Researcher: The target is SWAP1, a SURP RNA-binding domain protein from Arabidopsis thaliana, and the site is a mostly helical surface with adjoining loops. The binder is an antibody Fv.

Target sequence: LPADVAMELNGVLGNLNGTKESIKSAKIWFMQRSPFAPALAEALRDRVFAMDDSDRQMHIVYLANDILFDSLQRRTNLHEFDNEALAFRPILGSMLGRIYHFPQNKEENQSRLEKILQFWASKEVFDQDTISSLEKEMKSGP

Starting design: VH: QVQLQESGPGLVKPSQTLSLTCTVSGYSFTDYYIHWVRQAPGQGLEWMGSINPSGGSTSYNQKFKDRLTISKDTSKNQVVLTMTNMDPVDTATYYCARDLWFGEYYFDYWGHGTLVTVSS VL: DIVMTQTPLSLPVTPGEPASISCRASQSVSSYLAWYQQKPGQAPRLLIYDASNRATGIPPRFSGSGYGTDFTLTINNIESEDAAYYFCQQYDNWPYTFGEGTKVEIK

In silico complex, binder last:
Amino acid sequence: LPADVAMELNGVLGNLNGTKESIKSAKIWFMQRSPFAPALAEALRDRVFAMDDSDRQMHIVYLANDILFDSLQRRTNLHEFDNEALAFRPILGSMLGRIYHFPQNKEENQSRLEKILQFWASKEVFDQDTISSLEKEMKSGP
Amino acid sequence: QVQLQESGPGLVKPSQTLSLTCTVSGYSFTDYYIHWVRQAPGQGLEWMGSINPSGGSTSYNQKFKDRLTISKDTSKNQVVLTMTNMDPVDTATYYCARDLWFGEYYFDYWGHGTLVTVSS
Amino acid sequence: DIVMTQTPLSLPVTPGEPASISCRASQSVSSYLAWYQQKPGQAPRLLIYDASNRATGIPPRFSGSGYGTDFTLTINNIESEDAAYYFCQQYDNWPYTFGEGTKVEIK
């Protein structure tokens, strides 16, 4: 990940809060850097692991959700995942698992993460096998 | 059944503080942002601001930021609009409306609105 | 702020005929545009989201089109119950802004 993109990401994540304005701004920035999507997705997962605040961890999940829906609207082949879905798939299980087992707001966040997975299934962001695998990874913990 | 209901005073004197409450039912309170939108008589709609009821993060139209506060009471499924220093130009019908906290930016349900008149 | 301009502001219609309402944004909002219907004394009702998608329960005689700055709500086969106030809303940038509204009346 180029040093200038990594610096920009730190600024973008520093401005994230629970407002839709901040999440949409971050999504727009991410989508303009679509070639870096795999490395950026890894950086988001790593940031969730470094955080000790589940509210801020959930903001990154909101961001991932917004990115996945933007990219879903651009998908041209129903049988293939788009670029951003492919970038997020390897890291989502561990990212969601970190939050699922985090002690702050645990029950609320567990319910929300289960709802997000069902929402992604219902909108076909991922196929049902992928959603089942993500749920298993999320619940397994370390 | 999803329901949003605004409540508060119908009359406020100039310079006083308005407090309006949006009470919601029929869905999980923390799954939707609540927005406040107003409409002056004979005028268009104007977005005022919003709150994420999970965590309480707020976003305000810059026009109102110095006198508008939006807050929540999760135990009562309520969002409260507080606006200081009311002026006759603030006479309007005030609506609350919801949008989904992930992935959507438009309002699928609105309250019926409450008219607030600001006069001496 | 993005200015949303609606035309016409008043639209007399005859049942059974089509009607169109235009909404123009002062800068591109991509497809981030919704249409609402509001009858007197009632809450607004979402008709169209993302420029062209009908909301749940909305009859197929309502359709939306457009991208960027120019958007149209079309009501085919007007029914007497369609007499209402209609307005657009952009949600591409903050603050969210609304069109002035179009009053549709049965003539």

How does the antibody sit there?

Modeller: All structures and binding outcomes here are computational estimates, and none has been measured. Numbering runs sequentially along each chain; binder residues carry VH or VL, and the rest are the target's. CDR-H3 lies against K20, Y62, R112, I116 and F119, CDR-H2 meets the G18 loop, and CDR-L3 covers K20, E21 and K24.

Researcher: What happens with VH W101Y and VL W94L?

Modeller: Predicted affinity is lower, so the start remains the working design. In CDR-H3, tyrosine keeps Y62 but loses R112 and I116. In CDR-L3, leucine keeps E21 but loses K20 and K24. Both smaller side chains cover less target, so either could be responsible.

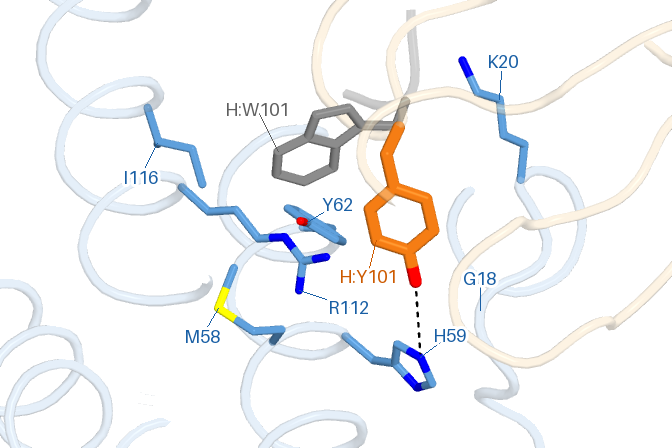
VH W101Y near Y62, R112 and I116, with the old side chain gray, the new one orange and target residues blue. Dashes in these pictures mark polar contacts in a single prediction; the description keeps to bonds found in a majority of the models.

Researcher: And VH W101Y with VH E104Q?

Modeller: Predicted affinity is about the same, and neither edit is kept. Tyrosine rests against Y62 and R112 but misses I116. VH position 104 hydrogen-bonds to K20 through its backbone, which glutamine does too.

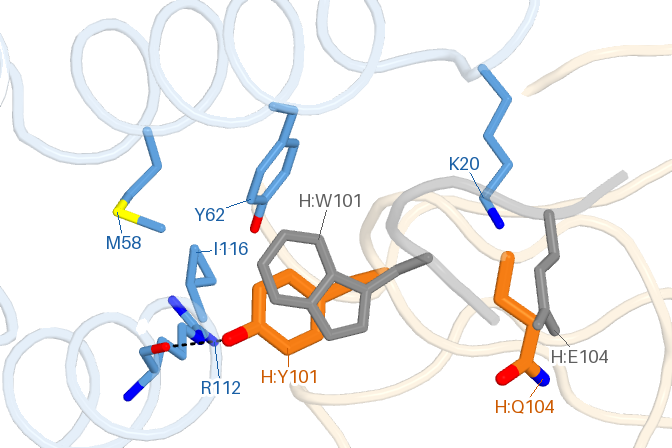
VH W101Y and VH E104Q with K20, Y62, R112 and I116.

Researcher: What about VH L100R with VH W101Y?

Modeller: The predicted effect is neutral, so the working design stands. Arginine retains the backbone bond to K20 but gives up leucine's contact with F119, while tyrosine holds only Y62. The contacts don't explain why these losses are tolerated.

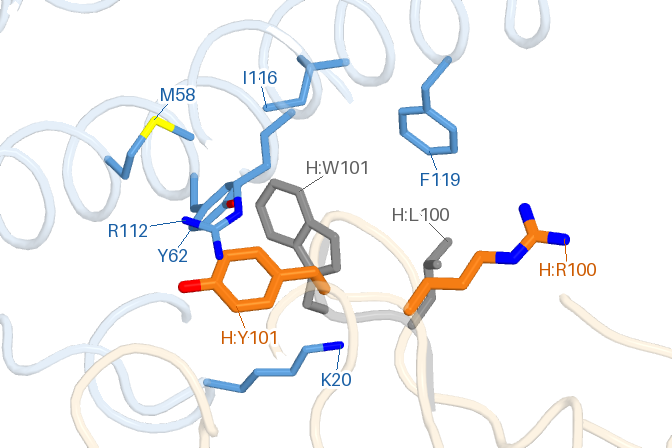
VH L100R and VH W101Y with K20, Y62 and F119.

Researcher: And VH L100Y alone?

Modeller: It is expected to enhance affinity slightly, and is carried forward. The backbone bond to K20 persists and the F119 contact goes. Elsewhere, VL Y32 settles against F69 and Q73, so the benefit may be indirect.

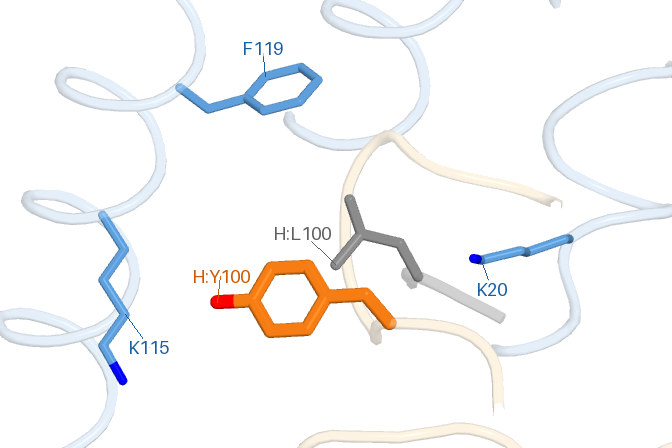
VH L100Y with K20, K115 and F119.

Researcher: How about VH Y100L, VH W101Y and VL Y91R?

Modeller: Predicted affinity is far lower, and the mutant is dropped. VL Y91 has a backbone bond to K24, whereas arginine finds no lasting contact. VH Y101 keeps Y62 but loses R112, K115 and I116; VH L100 still bonds to K20. Positive charge near the target's lysines may be unfavorable, though this mutant doesn't isolate it.

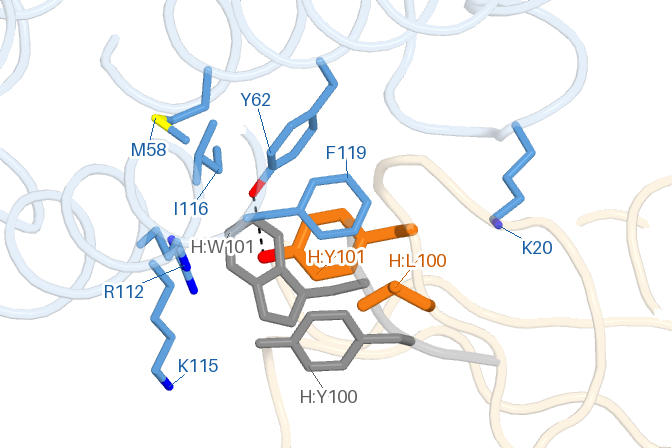
VH Y100L and VH W101Y with K20, Y62, R112 and I116.

Researcher: And VH Y100L and VH W101Y with VL D92E?

Modeller: Predicted affinity is essentially unchanged, and nothing is adopted. Glutamate preserves the salt bridge and backbone bond to K24. VH Y101 loses K115 and I116 but hydrogen-bonds to the R112 backbone. Since the VH edits match the previous mutant's, VL Y91R is the likely cause of that large drop.

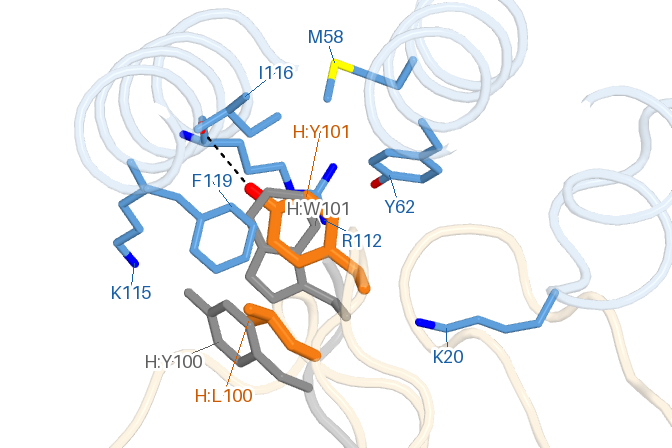
VH Y100L and VH W101Y with Y62, R112, K115 and I116.

Researcher: What about VH Y100L with VH W101F?

Modeller: The predicted effect is slightly positive, and both edits stay. Leucine keeps the backbone bond to K20, and phenylalanine matches tryptophan's contacts with Y62, R112, K115 and I116. A smaller nonpolar ring apparently suffices, though the gain itself has no clear source.

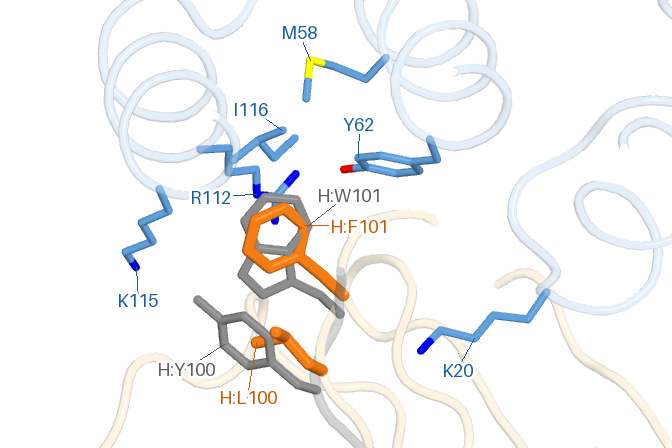
VH Y100L and VH W101F with K20, Y62, R112, K115 and I116.

Researcher: Suppose we combine VH N52D, VH S57D, VH F101Y, VL S30D and VL D92E?

Modeller: Predicted affinity is slightly higher, making this the working design. In CDR-H2, VH D52 touches G18 without asparagine's hydrogen bond to its backbone; VH D57 now supplies such a bond and also reaches N17. VH Y101 loses K115 and I116, VL E92 keeps K24, and VL position 30 still has no stable contact. Added negative charge may suit this lysine-rich site, but no single edit can take the credit.

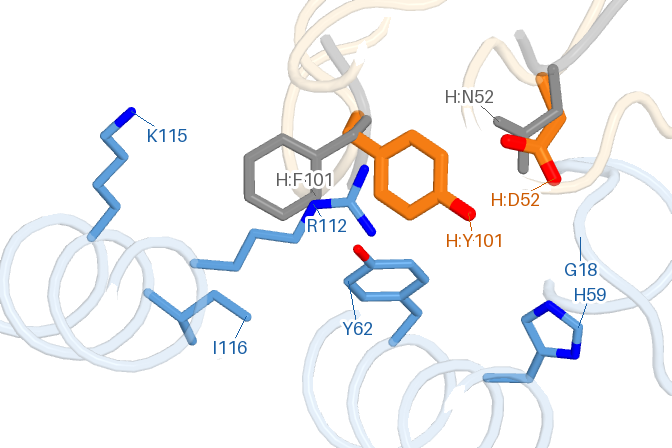
VH N52D and VH F101Y with G18, Y62 and R112.

Researcher: What do VH D57Y, VL D30S and VL E92D do?

Modeller: They are expected to reduce affinity and are discarded. Tyrosine lies against N17, G18 and H59 but lacks aspartate's bond to the G18 backbone. Neither VL position changes its contacts, which suggests that the lost bond matters.

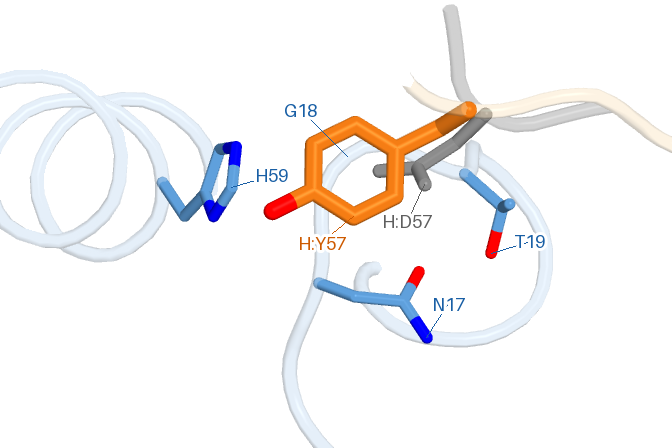
VH D57Y with N17, G18 and H59.

Researcher: And VH D57S by itself?

Modeller: The predicted effect is negative, so aspartate stays. Serine only grazes N17, G18 and T19, and the bond to G18 disappears. This isolates the position: aspartate probably has the reach to accept a hydrogen bond from the loop's backbone.

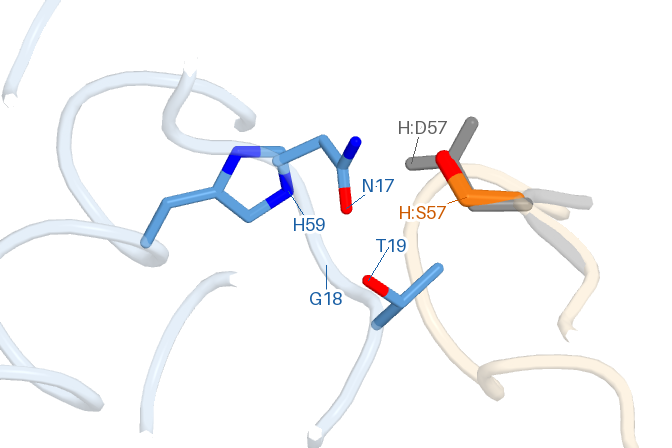
VH D57S with N17, G18 and T19.

Researcher: How about VH Y101F with VH E104Q?

Modeller: Predicted affinity hardly moves, and neither is retained. Phenylalanine regains K115 and I116, while glutamine preserves the K20 and F119 contacts. VH F102 loses K115 and VH D52 loses G18, perhaps offsetting the added packing.

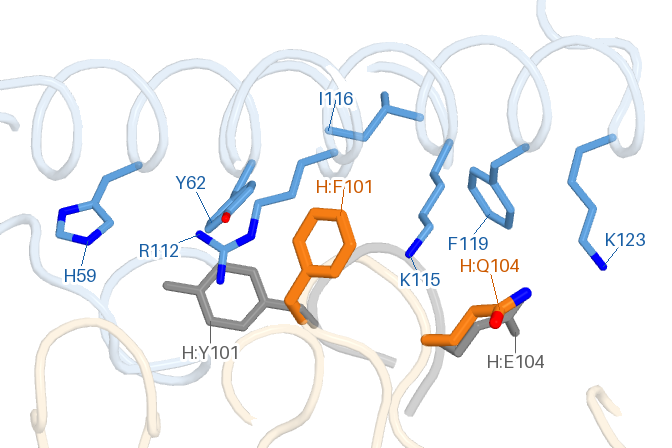
VH Y101F and VH E104Q with Y62, K115, I116 and F119.

Researcher: And VL E92D alone?

Modeller: The predicted effect is neutral, so glutamate remains. Either acid makes the salt bridge and backbone bond to K24, whose flexible side chain presumably accommodates both lengths.

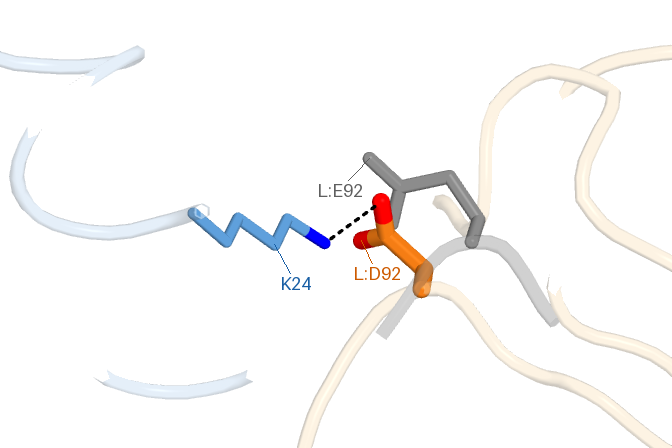
VL E92D with K24.

Researcher: What does VH Y106E do?

Modeller: It is expected to enhance affinity and joins the working design. This CDR-H3 tyrosine has no consistent target contact, whereas glutamate forms a salt bridge with K20. That pairing seems to outweigh the loss of VH E104's bond to K20 and VH Y105's packing against K20 and bond to D66.

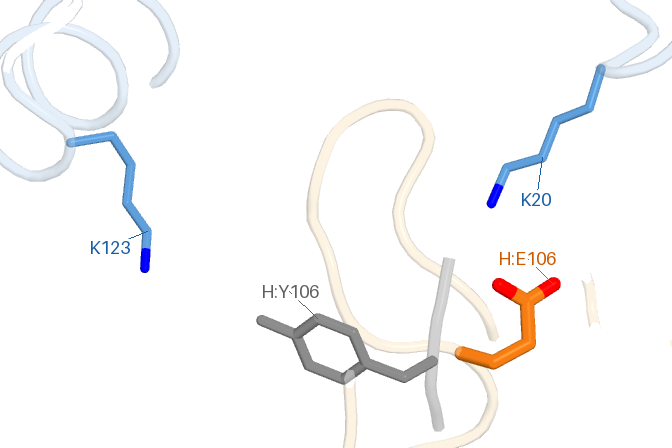
VH Y106E with K20 and K123.

Researcher: And VH S54R?

Modeller: Predicted affinity is higher, and the edit is kept. The CDR-H2 serine hydrogen-bonds to D55. Arginine forms salt bridges with D55 and E108, plus hydrogen bonds to N109 and the target's own S54. Its length and charge appear to suit this acidic patch, despite the nearby positive R112 and the loss of VH E106's bridge to K20.

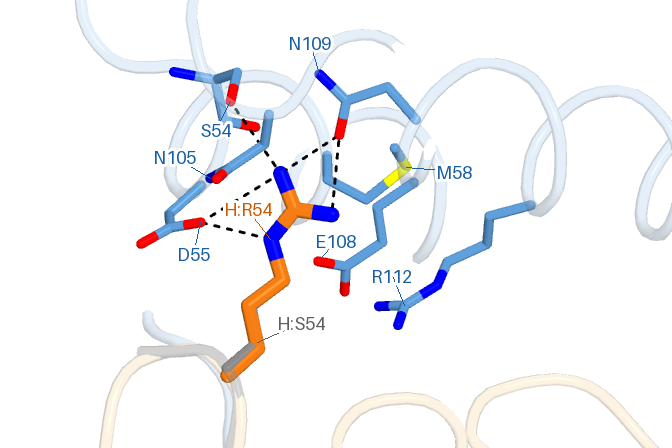
VH S54R with target residues S54, D55, E108, N109 and R112.

Researcher: What about VL W94F?

Modeller: Predicted affinity is lower, so tryptophan stays. Phenylalanine keeps E21 but loses K20 and K24, just as leucine does. The broader indole ring is probably needed to span the lysines' hydrocarbon stems.

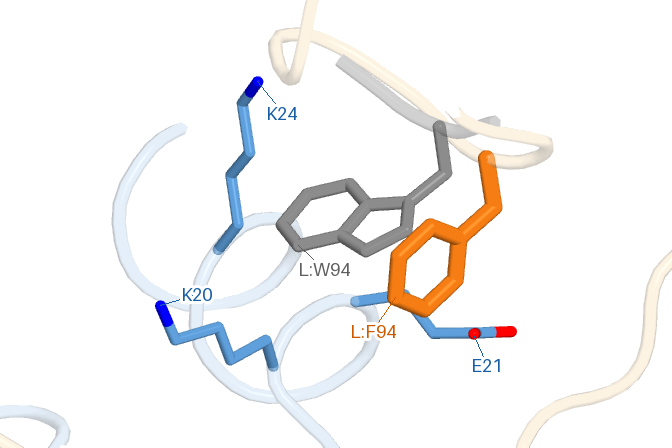
VL W94F with K20, E21 and K24.

Researcher: And VH Y101F with VL N53D?

Modeller: The predicted effect is negative, and both are set aside. Either ring contacts Y62 and R112, and VL position 53, in CDR-L2, has no persistent contact before or after. The contacts leave this decline unexplained.

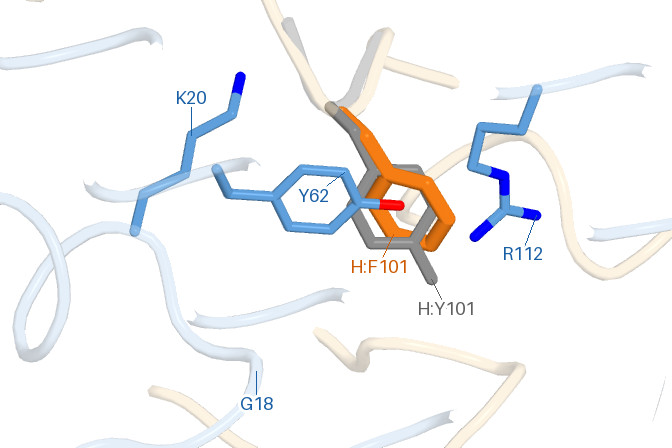
VH Y101F with Y62 and R112.

Researcher: Which design comes out best overall?

Modeller: The one carrying VH N52D, VH S54R, VH S57D, VH W101Y, VH Y106E, VL S30D and VL D92E. Its predicted affinity is far higher than the start's, and its interface is modelled with confidence.

Final design: VH: QVQLQESGPGLVKPSQTLSLTCTVSGYSFTDYYIHWVRQAPGQGLEWMGSIDPRGGDTSYNQKFKDRLTISKDTSKNQVVLTMTNMDPVDTATYYCARDLYFGEYEFDYWGHGTLVTVSS VL: DIVMTQTPLSLPVTPGEPASISCRASQSVDSYLAWYQQKPGQAPRLLIYDASNRATGIPPRFSGSGYGTDFTLTINNIESEDAAYYFCQQYENWPYTFGEGTKVEIK

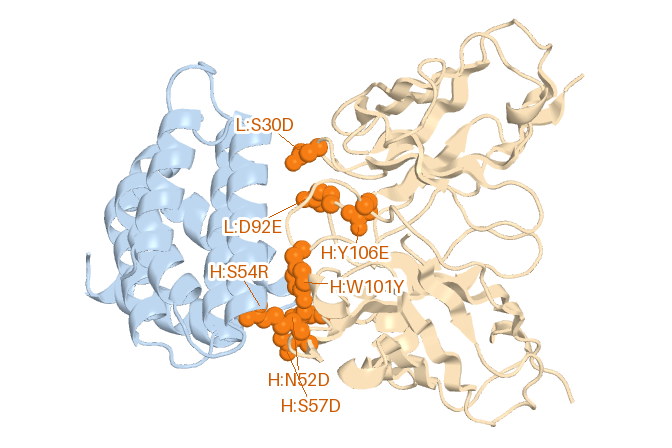
The whole final complex, with the target pale blue, the binder pale orange and side chains that differ from the start as orange spheres.

Researcher: So what does this target want from a binder?

Modeller: The predictions favor matching charge locally: arginine at VH 54 for D55 and E108, but acids facing the basic residues. These include VH D31 at R112 and K115, VH D99 at K20, and either acid at VL 92 for K24. Glutamate at VH 106 is also favored, although its K20 bridge doesn't persist in the final model.

They also favor aspartate at VH 57 for the G18 backbone and tryptophan at VL 94 across K20, E21 and K24. Aromatics at VH 101 and VH 102 cover the surface around Y62, I116 and F119, with no ring consistently preferred at VH 101. They argue against shrinking VL W94, putting serine or tyrosine at VH 57 and, most likely, placing arginine at VL 91.